The target is a nuclear transport factor 2 family protein from Actinomycetes.

Target sequence: MQEFLDPDIVLHQAEGLPYGGQWRGPAGLARFMAVMARTWASFEILAQERLVDGDRVVVLSQVRARGRATGVELEFPILQFIRLREGRLAEVRPFYWDTAAVAAACTGR

Starting binder sequence: MIDLKKLSKEELAWAIEFIDALIYNRESGGEDEEDYLEVFDLFKKLPKRKKIEALEEIYKEKGNIKEIIKIIKKYLK

Structure prediction before any mutation:
């Protein structure tokens, strides 16, 4: 069965977020997922639109999430640029319309 | 709404749907790195058709990572 994560996968998370920076490899991605679960009490994808061109994928997601520490709930878009390599997920780079609002919901700043 | 049946047209996107489904948790408890690594390992063992079926159930159930592990194990049988 073909593997779906490139061994050198990298997630470039927005540096203004408490979980910002680079998360590398399947183990790094697993650590990132665990941090997300501790950061957000809920994280819901409301809608998605995708554009696919060869090995590049752009995903616009509408998200509703509630910060675990703050109890603050908000809705916000995330635009992800994604690169595939040999059919595997190799690079993920999310962009946020208002990273400050998202960070405040996470931490209470 | 996510239309998981369109994954057959956009084969390369199913990995994205899987990662998104893992993030979609409503009430977490006790999750750690090892739980997510287990999910990755179990999911890659599924045949492609079963991956799609498992994703649809995972999106509907909105459970924590331990419930997602149970779902995937069911489809491995």
């Amino acid at each position: 069965m073909q593997e779906f994560l490139d061994p050198d996968i990298v997630l470039h998370q927005a540096e203004g977020l408490p979980y910002g920076g680079q998360w590398r490899g399947p183990a790094g991605l697993a650590r990132f997922m665990a941090v997300m679960a501790r950061t957000w009490a809920s994280f819901e994808i409301l809608a998605q639109e995708r554009l696919v061109d060869g090995d590049r994928v752009v995903v616009l997601s509408q998200v509703r999430a509630r910060g675990r520490a703050t109890g603050v709930e908000l809705e916000f878009p995330i635009l992800q640029f994604i690169r595939l390599r040999e059919g595997r997920l190799a690079e993920v780079r999310p962009f946020y319309w208002d990273t400050a609002a998202v960070a405040a919901a996470c931490t209470g700043r | 709404m996510i239309d998981l049946k369109k994954l057959s047209k956009e084969e390369l996107a199913w990995a994205i749907e899987f990662i998104d489904a893992l993030i979609y948790n409503r009430e977490s408890g006790g999750e750690d790195e090892e739980d997510y690594l287990e999910v990755f390992d179990l999911f890659k063992k599924l045949p492609k058709r079963k991956k799609i079926e498992a994703l649809e159930e995972i999106y509907k159930e909105k459970g924590n990572i331990k419930e997602i592990i149970k779902i995937i194990k069911k489809y491995l049988k």

Every structure and outcome described here is a computational prediction, and none comes from an experiment.

The first step makes the mutation A13H, which comes out ahead in the prediction. Ala13, in the binder's first helix, has no consistent contact with the target, whereas histidine reaches the target's Leu84. The larger side chain probably covers surface that alanine leaves bare. This design becomes the template for the next step.

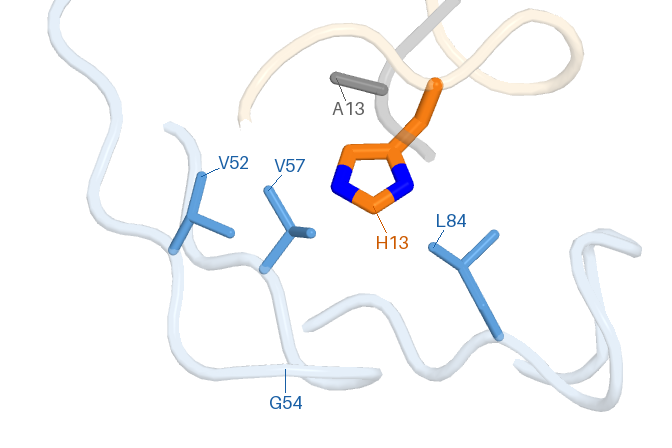
A13H near the target's Val52, Val57 and Leu84, with the old side chain in gray, the new one in orange and target residues in blue. These views use one predicted model apiece and draw its polar contacts as dashes; the description keeps to bonds found in a majority of the models.

K44Y, in the second helix, brings a large predicted loss and is dropped. Lys44 lies against the target's Glu3 and Phe4, forming a salt bridge with Glu3. Tyrosine touches the target's Met1, Gln2 and Glu3 but has no positive charge to offer. The binder's Asn25 also loses a backbone hydrogen bond to the target's Phe43.

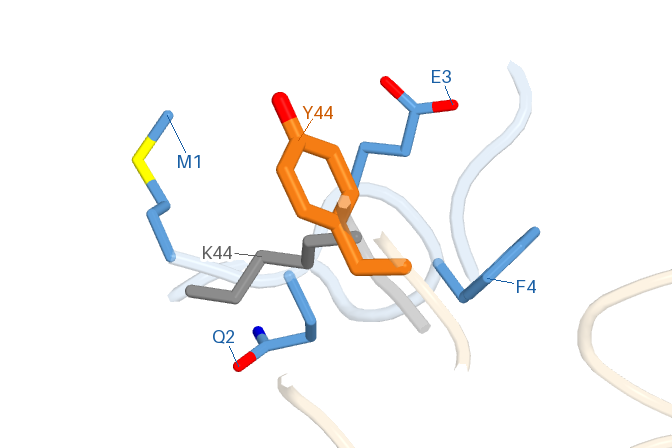
K44Y beside the target's Met1, Gln2, Glu3 and Phe4.

With H13L, the design comes out behind, so histidine stays. Leucine gives up the contact with the target's Leu84 and only grazes Val52. Although it is more hydrophobic, its branched shape seems to suit this spot less well than the flat ring.

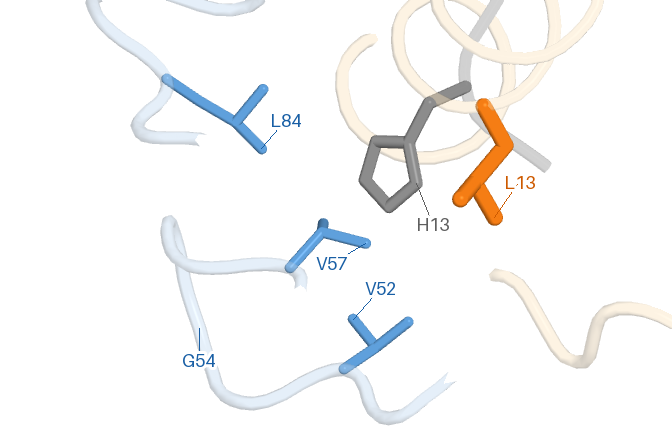
H13L near the target's Val52 and Leu84.

F18L leaves the prediction essentially level, and the template keeps Phe18. Both side chains rest on the target's Phe4, which suggests that this contact does not require an aromatic ring.

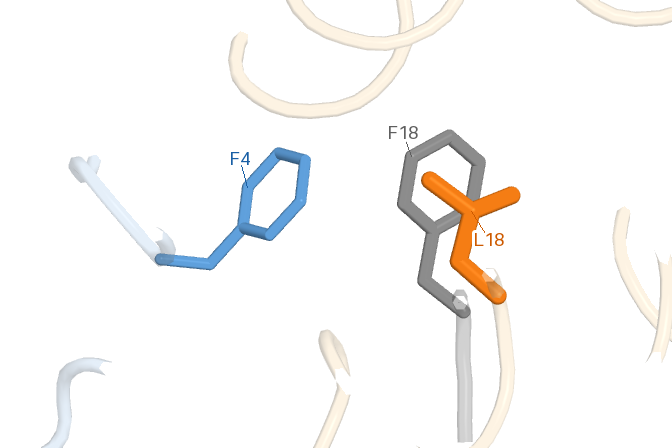
F18L beside the target's Phe4.

The next step, K44F, comes out far behind and is discarded. Phenylalanine retains the contact with the target's Phe4 but loses the salt bridge to Glu3. Tyrosine removes the same charge pairing, making it a likely cause of both losses.

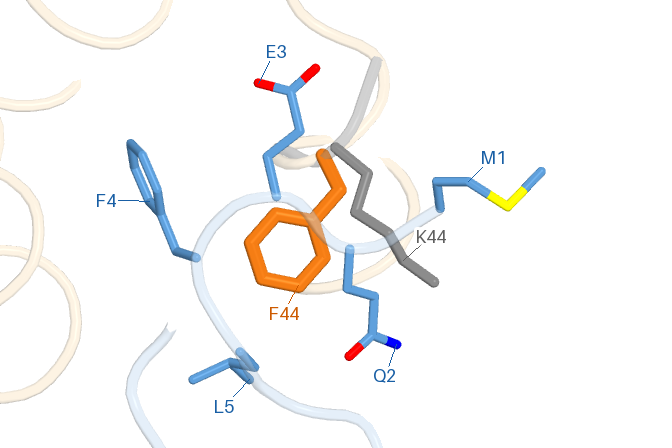
K44F near the target's Glu3 and Phe4.

I16L gives a predicted loss, so Ile16 remains. Isoleucine nestles against Val57 and Ile82 on the target's strands, while leucine touches Arg50 instead. The two are isomers, so the position of the branch probably decides which can fit this hydrophobic patch.

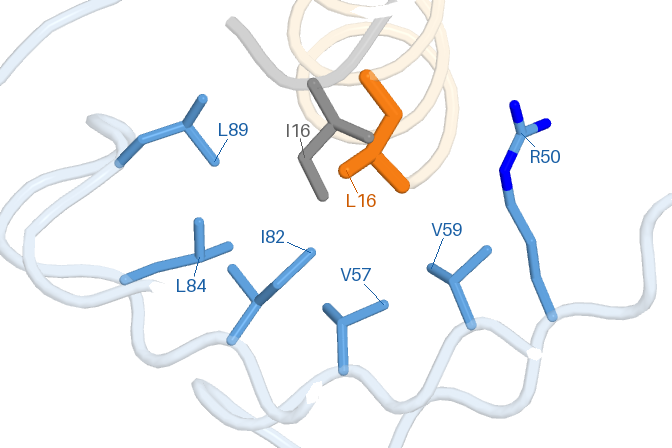
I16L among the target's Arg50, Val57 and Ile82.

For F40M the predicted loss is large, and the template is unchanged. The binder's Phe40 sits among the target's Phe4, Leu5, Leu29, Ala30 and Met33. Methionine keeps Ala30 and Met33 and picks up Pro26, but leaves the others. A slim, flexible chain apparently cannot fill the space as the ring does.

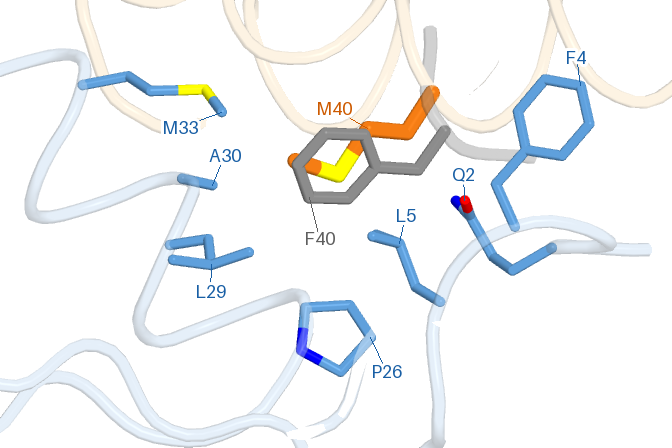
F40M among the target's Phe4, Leu5, Pro26, Leu29, Ala30 and Met33.

L22M comes out behind and is not kept. Leucine and methionine both lean on the target's Met33, so the local contacts do not explain the result. Elsewhere, the binder's Ile19 gains contact with the target's Leu29, and Lys44 stops packing against the target's Glu3.

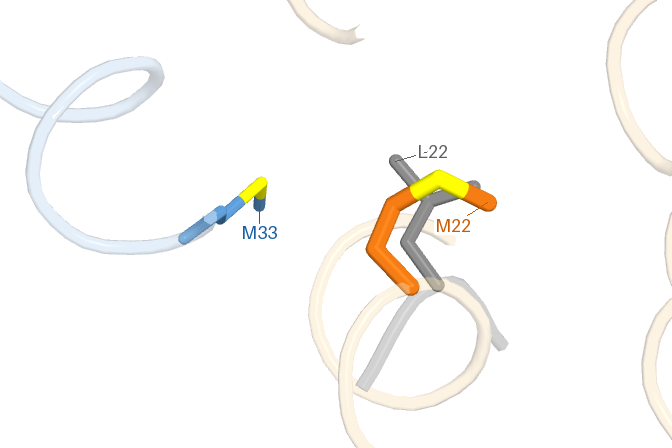
L22M beside the target's Met33.

A large predicted loss follows F40D, and Phe40 stays. Aspartate leaves the hydrophobic cluster to touch the target's Met1 and Gln2, hydrogen bonding to the Met1 backbone. The binder shifts on the target, and its Ile16 loses the target's Val57 and Ile82. Burying a charge is costly, which may explain the rearrangement.

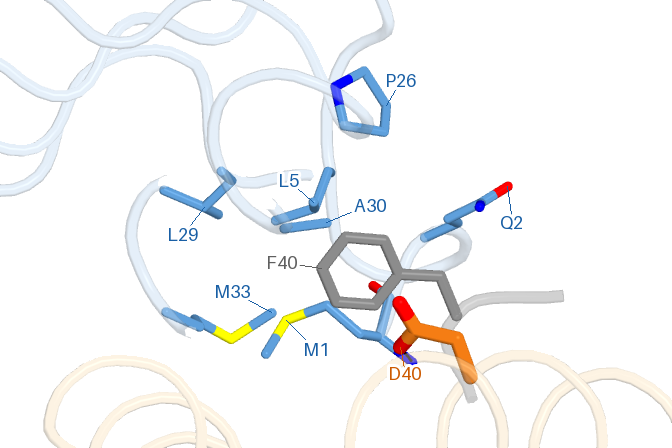
F40D near the target's Met1, Gln2, Leu5, Leu29 and Met33.

E10I makes no appreciable difference to the prediction and is not adopted. The binder's Glu10 only brushes the target's Val52, and isoleucine finds no lasting partner. Added hydrophobicity probably offers little where there is nothing to bury it against.

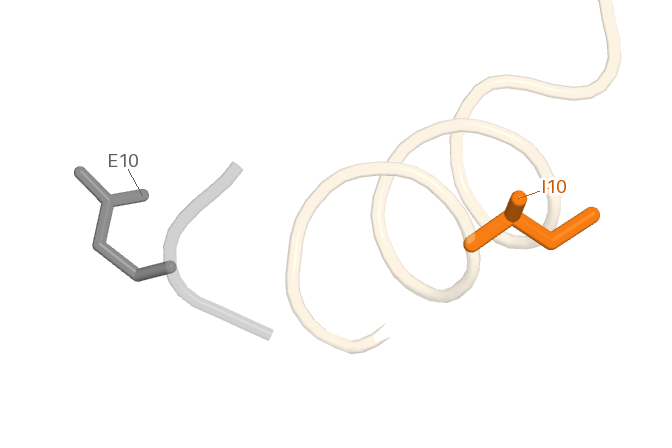
E10I, with the old binder overlaid on the new pose and no target residue near enough to draw.

With A15Y, the design falls far behind in the prediction, so alanine is retained. Ala15 tucks against the target's Phe4 and Leu89. Tyrosine loses both and hydrogen bonds to the target's Gln2, suggesting that the space is too tight for a ring.

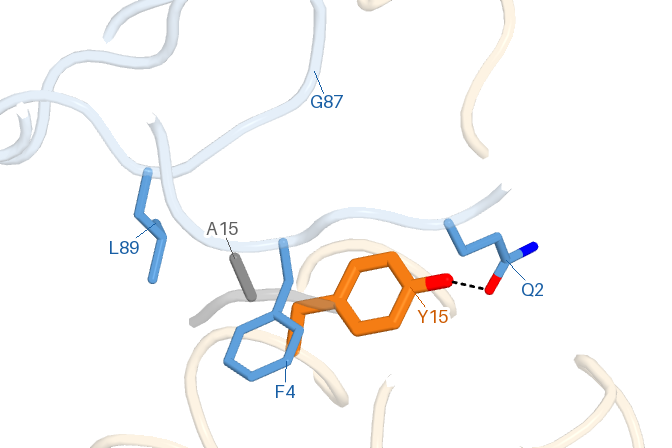
A15Y near the target's Gln2, Phe4 and Leu89.

E17R produces a large predicted loss and is set aside. The binder's Glu17 forms a salt bridge with the target's Arg50, whereas arginine makes no stable contact. The mutation removes an attraction and probably adds repulsion between like charges.

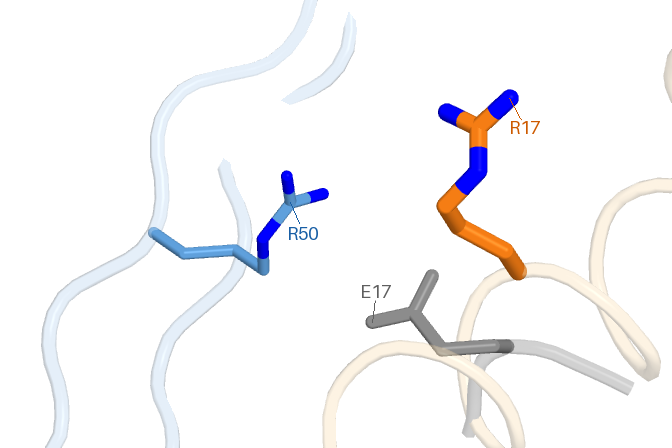
E17R near the target's Arg50.

At the same position, E17D yields a predicted gain and joins His13 in the template. Aspartate preserves the salt bridge to the target's Arg50 with a shorter side chain. The binder's Ile16 now also touches the target's Arg50 and Leu89, and its Leu12 reaches Gly87, although other contacts lapse, including that of Ala15 with Leu89. The shorter link may let the helix settle more snugly.

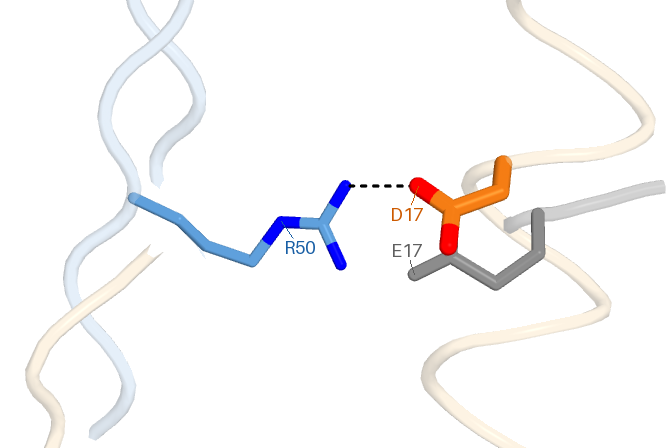
E17D beside the target's Arg50.

L12I comes out far behind the new template and is dropped. Leu12 touches the target's Leu84 and Gly87, but isoleucine keeps only Leu84. In the binder's loop, Glu31 also loses its contacts with the target's Arg38 and Arg68. Branching next to the backbone may shorten the side chain's reach and disturb how the helix sits.

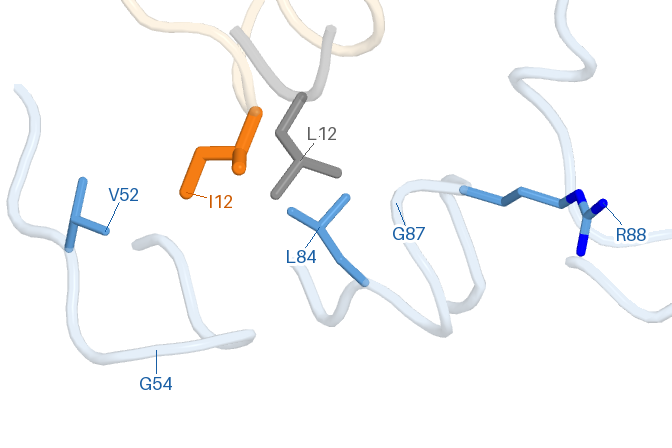
L12I near the target's Leu84 and Gly87.

The prediction for E53K, in the third helix, is a large loss, so Glu53 stays. Neither side chain holds a contact with the target, leaving no direct explanation. The effect may be indirect, since the binder's Asp20 loses its hydrogen bond to the target's Gln80, and Tyr24 loses backbone bonds to the target's Glu44 and Ile45.

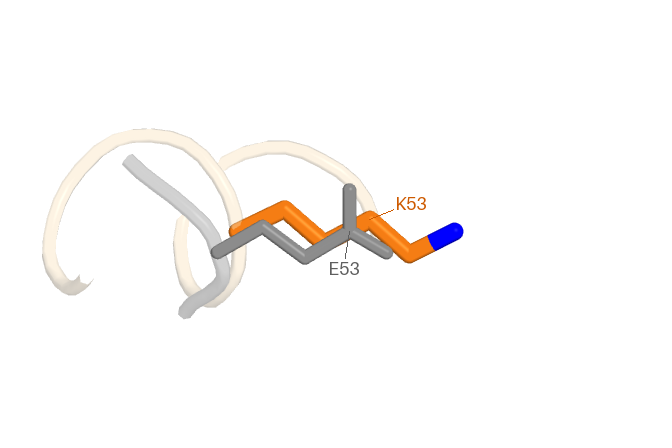
E53K, with no target residue close enough to show.

D17F comes out behind, and aspartate is kept. The ring lies against the target's Arg50 but cannot form a salt bridge, and the binder's His13 and Ile16 lose their own contacts with that arginine. Taken together, the variants here point to a preference for a short, negatively charged side chain.

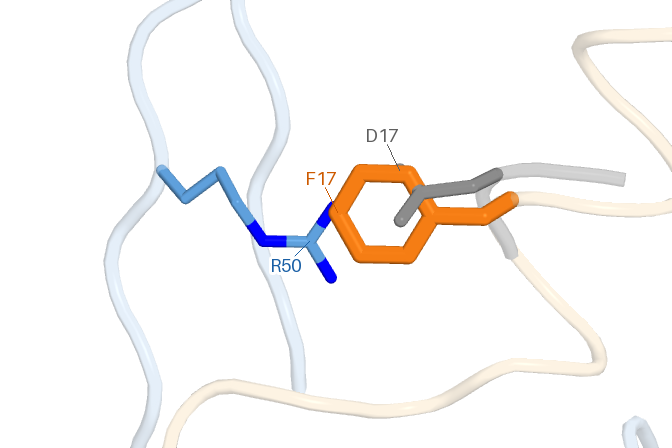
D17F beside the target's Arg50.

R26Y, in the binder's loop, gives a predicted loss and is not carried forward. Arg26 hydrogen bonds to the backbone of the target's Met33, touches Ala37 and pairs its own backbone with that of Phe43. Tyrosine maintains none of this, and the binder's Tyr24 and Asn25 also lose hydrogen bonds to the target's backbone. Arginine's long, hydrogen-donating side chain probably helps hold the loop in place.

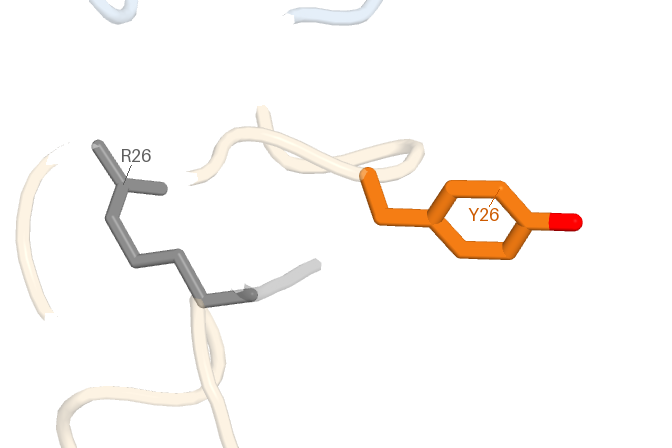
R26Y, with the old binder overlaid on the new pose and no target residue within drawing range.

The best design overall carries A13H and E17D. It comes out far ahead of the starting binder in the prediction, and its interface is modelled with confidence.

Final binder sequence: MIDLKKLSKEELHWAIDFIDALIYNRESGGEDEEDYLEVFDLFKKLPKRKKIEALEEIYKEKGNIKEIIKIIKKYLK

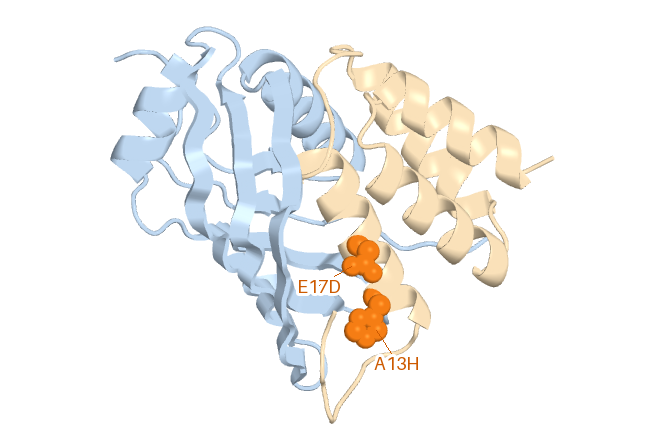
The final complex, with the target in pale blue, the binder in pale orange and the side chains changed from the start as orange spheres.

Against this target, the predictions favor hydrophobic side chains of closely matched shape. The binder's Phe40 fills the cluster around the target's Phe4, Leu5, Leu29, Ala30 and Met33. In the first helix, Leu12 meets the target's Leu84 and Gly87, Ile16 fits against Val57 and Ile82, and Leu22 rests on Met33. Binder position 15 favors a small residue beside the target's Phe4, while position 18 accepts phenylalanine or leucine.

Around this core, the predictions favor complementary polar groups. The target's Arg50 is best served by the binder's Asp17, together with His13, which hydrogen bonds to it in the final model. The target's Glu3 pairs with the binder's Lys44, and the binder's Arg26 and its loop neighbors hydrogen bond to the target's backbone.

The changes to avoid, as predicted, are trading either of those salt bridges for an aromatic ring, facing the target's Arg50 with a positive charge, and putting bulk at binder position 15 or a slim or charged side chain at position 40. Even swaps between leucine and isoleucine carry a predicted cost at positions 12 and 16, and the binder's Glu53 is worth keeping although it makes no direct contact.